The binder covered a surface of the lipocalin-like domain-containing protein from Chryseobacterium made up of β-strands and an adjoining loop, with hydrophobic and aromatic side chains set among charged ones. The binder was a 112-residue nanobody (VHH), numbered sequentially along its chain rather than by an antibody scheme. All structures were computer models, and every effect on binding was predicted from them, not measured.

Target sequence: MKKIIIASAISILSLSTLSSCSSSDDTPIEQNKFEDSQYIKSQMIGHWEFWGHKSPGYWVYNGDVDKSTFDFDNDSNYQSKNAMGQIQKGTYIIIGATKTDNPVLYLSYKEGDKTKMRTIYLKELDGNKAVIYESGFDVRYDKK

Starting nanobody: EVQLVESGGGLVQAGGSLRLSCVASGIGSLSKLNAWYRQPPGNERDWVATIYSSIKLYADSVKGRFTVSRDNAKNTLYLQMNSLEPEDTATYYCWDIRRQIWGQGTLVTVSS

A model of the two together, with the target as the first chain:
Amino acid sequence: MKKIIIASAISILSLSTLSSCSSSDDTPIEQNKFEDSQYIKSQMIGHWEFWGHKSPGYWVYNGDVDKSTFDFDNDSNYQSKNAMGQIQKGTYIIIGATKTDNPVLYLSYKEGDKTKMRTIYLKELDGNKAVIYESGFDVRYDKK
Amino acid sequence: EVQLVESGGGLVQAGGSLRLSCVASGIGSLSKLNAWYRQPPGNERDWVATIYSSIKLYADSVKGRFTVSRDNAKNTLYLQMNSLEPEDTATYYCWDIRRQIWGQGTLVTVSS
């Protein structure tokens, strides 16, 4: 599972023109698509199912027992379902990465007449896999 | 390491105003995603307001009375509180969302 690395780490894009200079070596800004909140949103839209959590040194699958989900739509609405099957609905904002900080999914929902906030750190996003942290430990969701 | 220091709390009559400040000290600037929370006596912390870039979000109980703002040059987060009510009595905390750090809090007491 790859992390969303916010370090100044740079992927050298391989272009066939490396012989002329480092111009084929795209800047970190282009490779830091995760600074672009609209790019992250485009990747997050859809249905996500819990896969498991991180233990020291390895990942533990638990998707047969924990049926938690997230759904994100293009109108900035989300729905989550926890392991107990309880549904939570609200809205979300995506805050892109910085050089030092992972992206954040910032969720809001109503509990009675109060607005509650959830902060979810997006640690990895790789195709149909996401690693997030909200509390406790890192968890993996897969897009279905 | 970055520390957040709130100030501007105090005793105020109902209907009055206060402006709270939160200054980030140490290395680095206040991040762009900041929030104010408050903890009434004997209760949990409740969300009050969030600022991200030009976006400002408010709890229903403070909409129209409170304004969050940020002065990047001074590395300072503000909460302007107008039309204060006794139910606004709480310790107010600033929260740097990205760094996951709280300030020490500043007490606001609103007398009737």

In the starting model, the binder's CDR1 and CDR2 lay against target Ile95 and Tyr106, while CDR3 reached target Tyr121 and the loop from Gly96 to Asn102. The framework also took part: binder Trp47 rested on target Thr115 and Met117, and binder Asp46 and Asp60 formed salt bridges with target Lys114 and Lys110, respectively. Each mutant was built on the running best and compared with it.

## Mutant 1

The binder edits were Leu57 to Tyr in CDR2 and Gln100 to Trp in CDR3. Leu57 had rested on target Tyr106, and Gln100 had lain against target Tyr121 and hydrogen-bonded to it. In the prediction, the pair seemed to hurt binding severely. No reliable pose emerged, so crowding by the larger aromatic side chains was only a possible explanation.

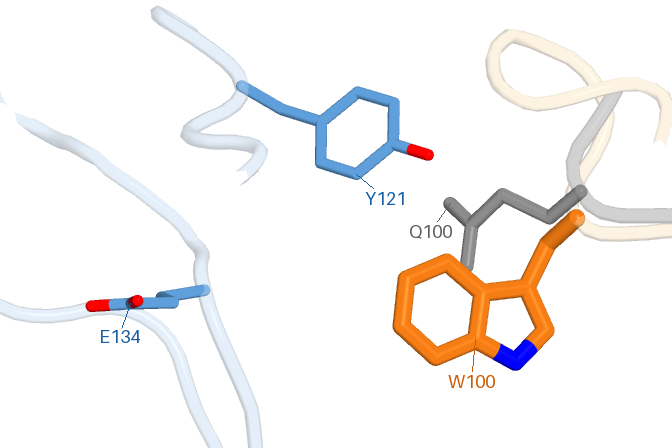
Gln100 to Trp near target Tyr121 and Glu134, with the old side chain in gray, the new one in orange and target residues in blue. In every panel, a dashed line is a polar contact in that particular model; the text follows the consensus of the predictions, so the two can differ.

## Mutant 2

Binder Thr50 to Ile was combined with Gln100 to Leu. Thr50, in CDR2, had sat against target Tyr106 and hydrogen-bonded to it, as Gln100 had with Tyr121. These edits were expected to weaken binding greatly, and the binder could not be placed with confidence. Both replacements lacked a polar group, so either lost hydrogen bond may have contributed.

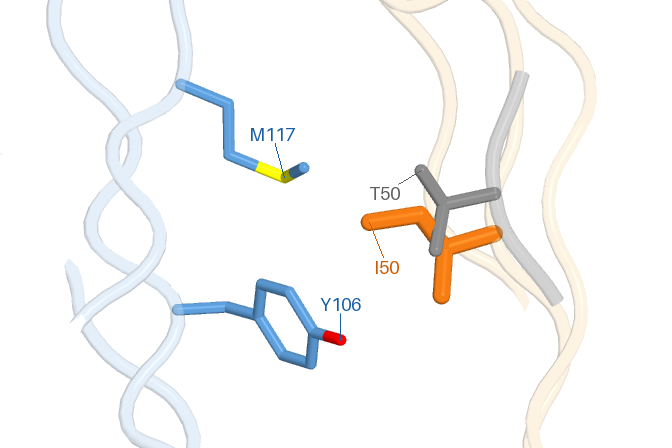
Thr50 to Ile, shown with target Tyr106 and Met117.

## Mutant 3

Two neighboring CDR3 edits were made, Arg98 to Ser and Gln100 to Arg. Arg98 had hydrogen-bonded to the backbone of target Gly96 and Asn102 and leaned on Asp101, while Gln100 had engaged Tyr121. The computed verdict was a heavily impaired binder, with no dependable pose. Serine was probably too short to hold the target loop as arginine had, although the two edits could not be separated.

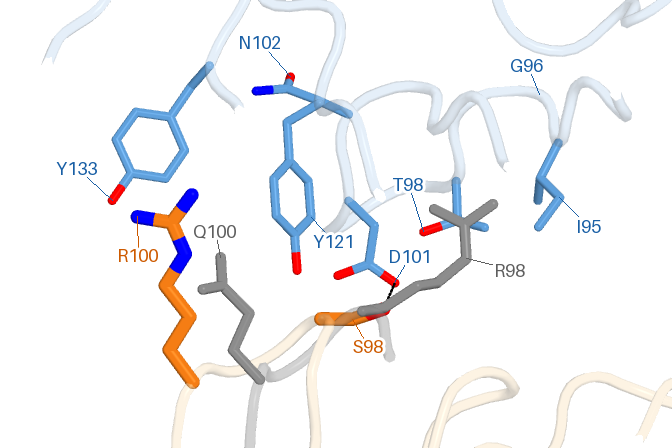
Arg98 to Ser and Gln100 to Arg, with target Gly96, Asp101, Asn102 and Tyr121 among the residues drawn.

## Mutant 4

This mutant carried Ile55 to Leu and Leu57 to Tyr, both in CDR2. Ile55 had made no stable contact with the target, whereas Leu57 had touched Tyr106. The predicted outcome was a large loss of affinity, without a trustworthy pose. Tyr57 was shared with mutant 1, which cast suspicion on it without isolating its effect.

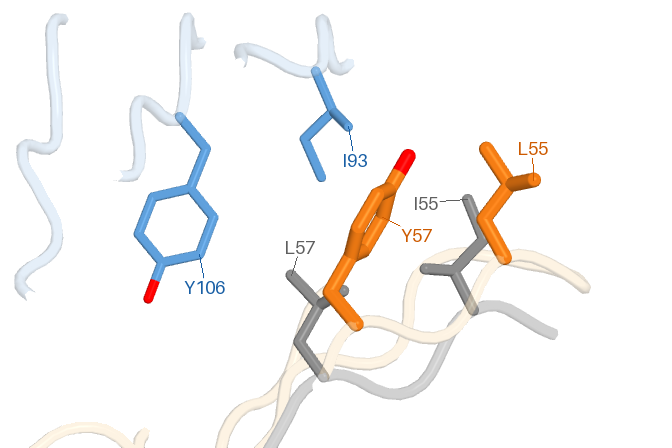
Leu57 to Tyr and Ile55 to Leu beside target Ile93 and Tyr106.

## Mutant 5

The same positions received Ile55 to Arg and Leu57 to His, replacing a residue with no lasting target contact and one that met Tyr106. Modelled binding was sharply diminished, and the pose was again unresolved. Like tyrosine, histidine put a rigid, partly polar ring where an aliphatic side chain had been, which may have fitted poorly. The added charge at position 55 could also have played a part.

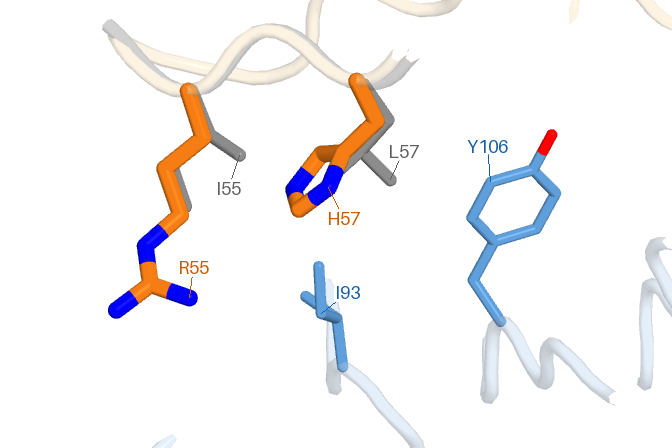
Leu57 to His and Ile55 to Arg near target Ile93 and Tyr106, with the mutant laid onto the earlier design's pose.

## Mutant 6

Binder Thr50 to Tyr was paired with Ile55 to Val. Of the old residues, only Thr50 had engaged the target consistently, at Tyr106. The edits appeared to hurt predicted binding badly and left no credible pose. Tyrosine retained a hydroxyl but carried it much farther from the backbone, so it probably could not reproduce the short threonine's hydrogen bond.

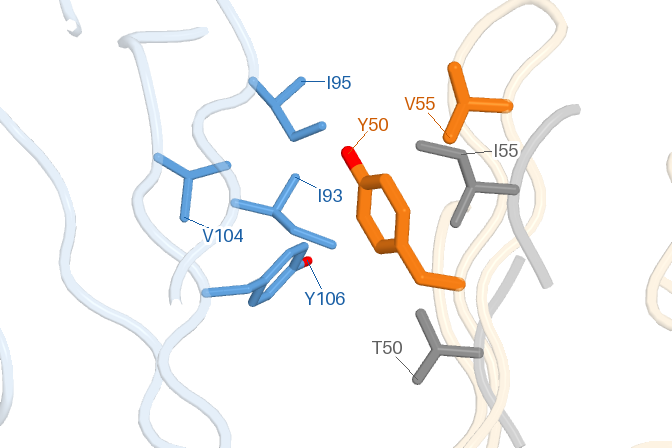
Thr50 to Tyr and Ile55 to Val, shown with target Ile93, Ile95, Val104 and Tyr106.

## Mutant 7

The edits were Tyr52 to Met in CDR2 and Arg98 to Thr. Tyr52 had lain on target Ile95, and Arg98 had held the target loop. The combination was expected to weaken binding drastically, and no convincing pose was found. As in mutant 3, a short side chain at position 98 may have released the loop, though the loss of the ring at position 52 could have added to the effect. The starting design remained the running best.

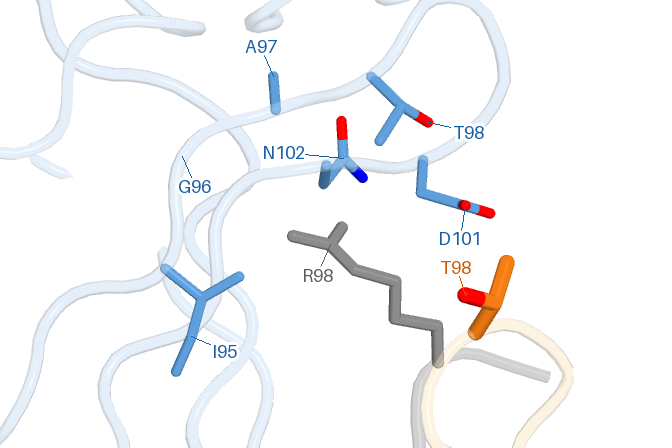
Arg98 to Thr beside target Gly96, Asp101 and Asn102, with the mutant laid onto the earlier design's pose.

## Mutant 8

Ser29 to Pro in CDR1 accompanied Gln100 to Arg. Ser29 had made no regular target contact, and Gln100 had touched and hydrogen-bonded to Tyr121. The computed verdict was an improved binder, and both edits were carried forward.

Arg100 stayed against Tyr121 without the hydrogen bond, showing that this bond was dispensable in the model. Arginine's long chain and flat, charged tip can lie well on aromatic rings. Pro29 did not engage the target but might have stiffened CDR1, so neither edit could take sole credit. The presence of Arg100 here also pointed to Ser98 as the likelier problem in mutant 3.

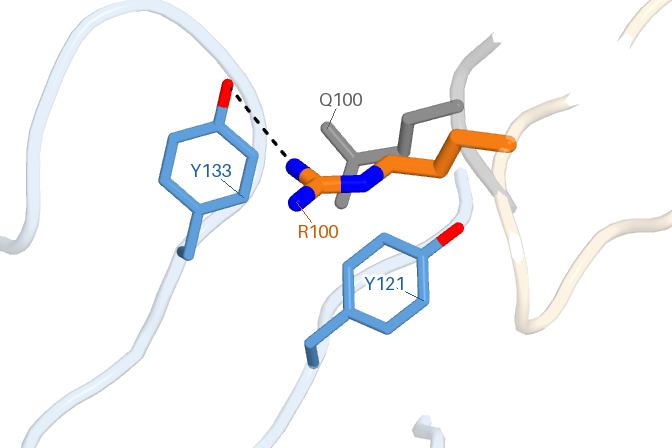
Gln100 to Arg, shown with target Tyr121 and Tyr133.

## Mutant 9

The single edit was Leu33 to Phe in CDR1. In the running best, Leu33 had touched target Ile95 and Val104. The predicted outcome was a gain of affinity, and this mutant became the running best. Phe33 kept those contacts and also reached Tyr106. The larger ring probably filled this hydrophobic patch more completely, and with no companion edit the gain could be assigned to it.

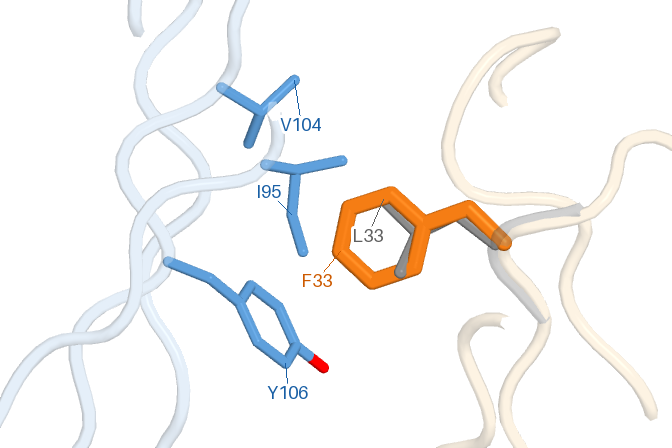
Leu33 to Phe against target Ile95, Val104 and Tyr106, with the old binder laid onto the new pose.

## Mutant 10

Binder Tyr52 to Asp was combined with Arg98 to Ser. Tyr52 had covered target Ile95. Arg98 had bonded to the loop backbone and, in the running best, also formed a salt bridge with Asp101. Modelled binding was diminished, and the edits were dropped.

The binder shifted on the target. Asp52 touched Ile95 and hydrogen-bonded to Tyr106, while Ser98 left the loop for Tyr121. Binder Lys32 met target Asp101, binder Asn34 hydrogen-bonded to Tyr106, and binder Ile55 met Ile95, but Phe33 lost its whole hydrophobic patch. The new contacts apparently did not make up for those given up.

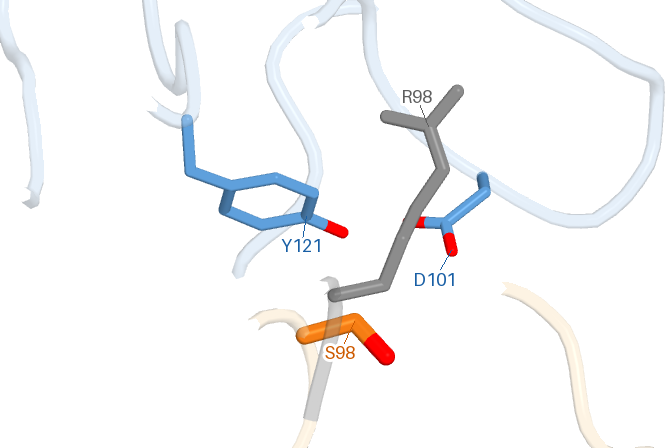
Arg98 to Ser with target Asp101 and Tyr121, the old binder laid onto the new pose.

## Mutant 11

The edits were Ile27 to Asn in CDR1 and Arg98 to Met. Ile27 had no persistent target contact, whereas Arg98 had bonded to Gly96, Asn102 and Asp101. The pair seemed to hurt binding in the prediction and was not kept. Met98 lay against Asp101 and Val104 but lost the hydrogen bonds and salt bridge, and Asn27 gained no contact. This suggested that length alone was insufficient at position 98 and that arginine's charged, hydrogen-donating tip mattered.

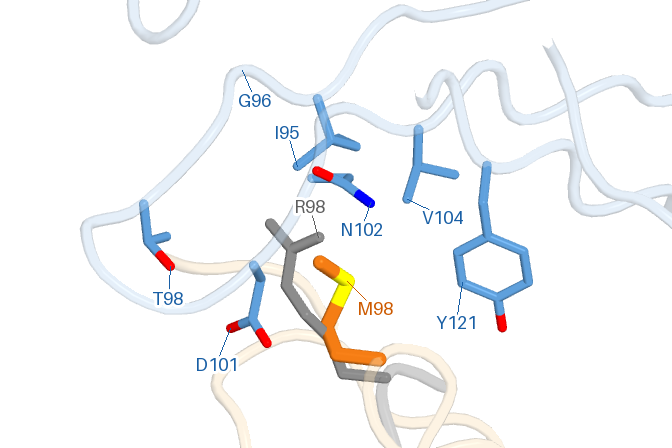
Arg98 to Met, with target Gly96, Asp101, Asn102 and Val104 among the residues drawn.

## Mutant 12

Tyr52 to Phe was made alone, removing the hydroxyl from the binder ring that rested on target Ile95. It was expected to leave binding about as it was, and Tyr52 was retained. Phe52 made the same contact, implying that the ring supplied the interaction and the hydroxyl added little.

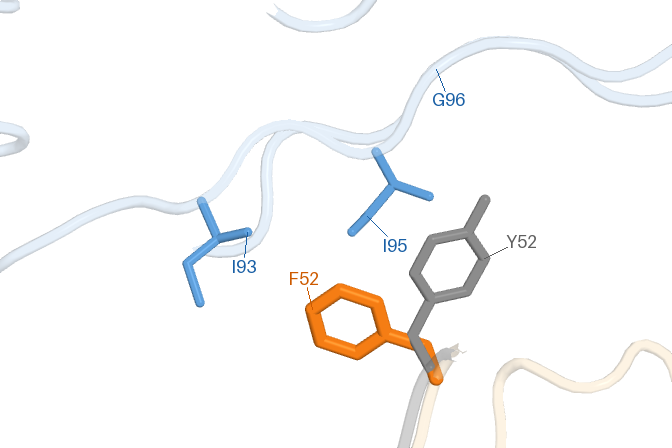
Tyr52 to Phe beside target Ile93, Ile95 and Gly96.

## Mutant 13

Ile55 to Leu was paired with Arg99 to Lys in CDR3. In the running best, Ile55 had only grazed target Ile93, and Arg99 had formed no stable contact. The computed verdict was an improved binder, and both edits were adopted. Leu55 still only brushed Ile93 and Lys99 gained no partner, so the contacts did not explain the gain. Leu55 was evidently tolerated here, which strengthened the case against Tyr57 in mutant 4.

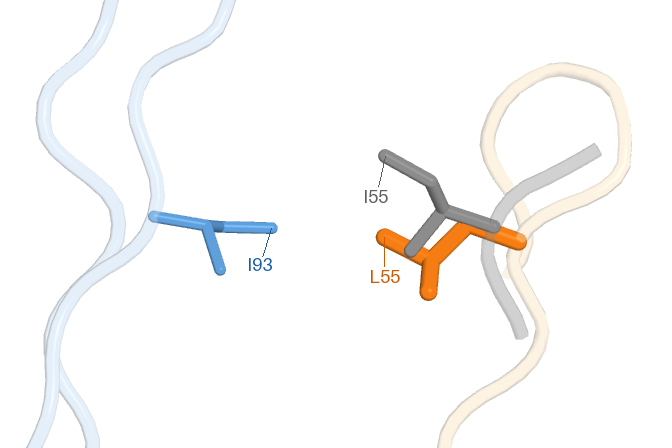
Ile55 to Leu next to target Ile93.

## Mutant 14

Binder Thr50 to Ile was combined with Arg100 to Lys. Thr50 had touched and hydrogen-bonded to target Tyr106, and Arg100 by now lay against both Tyr121 and Tyr133. The predicted outcome was a steep loss of affinity with no reliable pose, so the running best stood. Ile50 recurred from mutant 2, consistent with a need for threonine's hydroxyl, but lysine's lack of a flat tip to set against the tyrosines may also have counted.

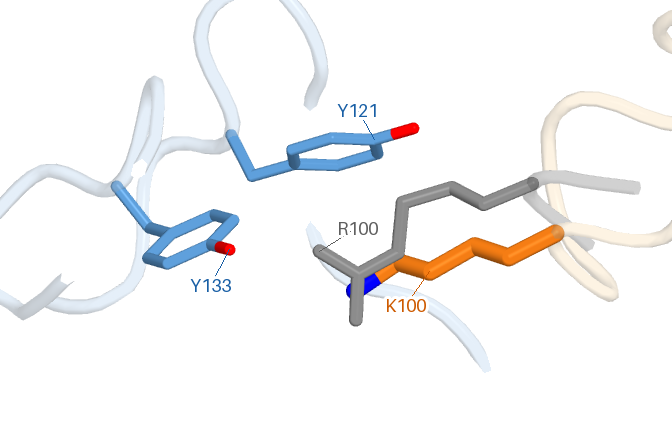
Arg100 to Lys, shown with target Tyr121 and Tyr133.

## Mutant 15

The edits were Lys32 to Asp in CDR1 and Ser53 to Lys in CDR2. Neither old residue had engaged the target consistently. Modelled binding was enhanced, and both edits were kept. Asp32 made only glancing contact with target Thr98, and Lys53 had no stable partner on the target. These contacts did not account for the improvement, which could not be assigned to either edit.

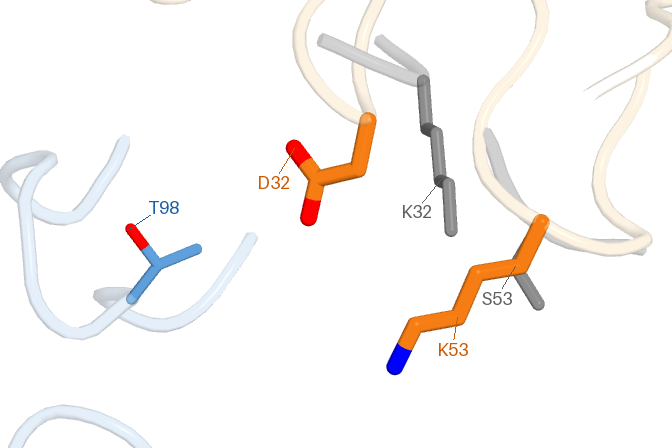
Lys32 to Asp and Ser53 to Lys, shown with target Thr98.

## The final design and the target's preferences

Mutant 15 was the best design overall, with a confidently modelled interface and far better predicted binding than the start. It carried Ser29 to Pro, Lys32 to Asp, Leu33 to Phe, Ser53 to Lys, Ile55 to Leu, Arg99 to Lys and Gln100 to Arg.

Final nanobody: EVQLVESGGGLVQAGGSLRLSCVASGIGPLSDFNAWYRQPPGNERDWVATIYKSLKLYADSVKGRFTVSRDNAKNTLYLQMNSLEPEDTATYYCWDIRKRIWGQGTLVTVSS

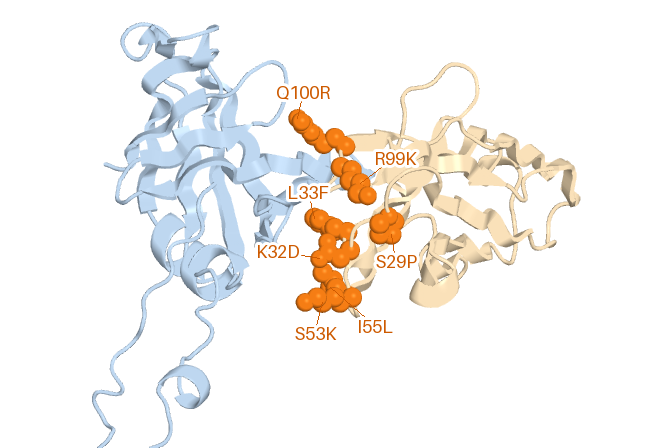
The whole final complex, with the target in pale blue, the binder in pale orange and the side chains that differ from the start as orange spheres.

The predictions favored aromatic cover for the target's hydrophobic patch: Phe at binder position 33 over Ile95, Val104 and Tyr106, and Tyr or Phe at position 52 over Ile95. They also favored small, polar Thr50 for its hydrogen bond to Tyr106, Arg98 for the loop backbone beside Asp101, and Arg100 against Tyr121 and Tyr133. Only the preferences at positions 33 and 52 rested on single edits.

Several unedited binder residues completed the interface. Ile97 lay on Tyr106 and made a backbone hydrogen bond to Tyr121, and Trp47 covered Thr115 and Met117. Acidic Glu44, Asp46 and Asp60 paired with target Lys116, Lys114 and Lys110, respectively, although Glu44 also sat near the like-charged target Glu111.

The predictions argued against Ile or Tyr at position 50 and Ser, Thr or Met at position 98. They also disfavored Tyr or His at position 57, even though Leu57 was not among the final contacts. Each of these was tested only with a second edit, but every mutant that replaced Thr50, Leu57 or Arg98 was predicted to bind more weakly.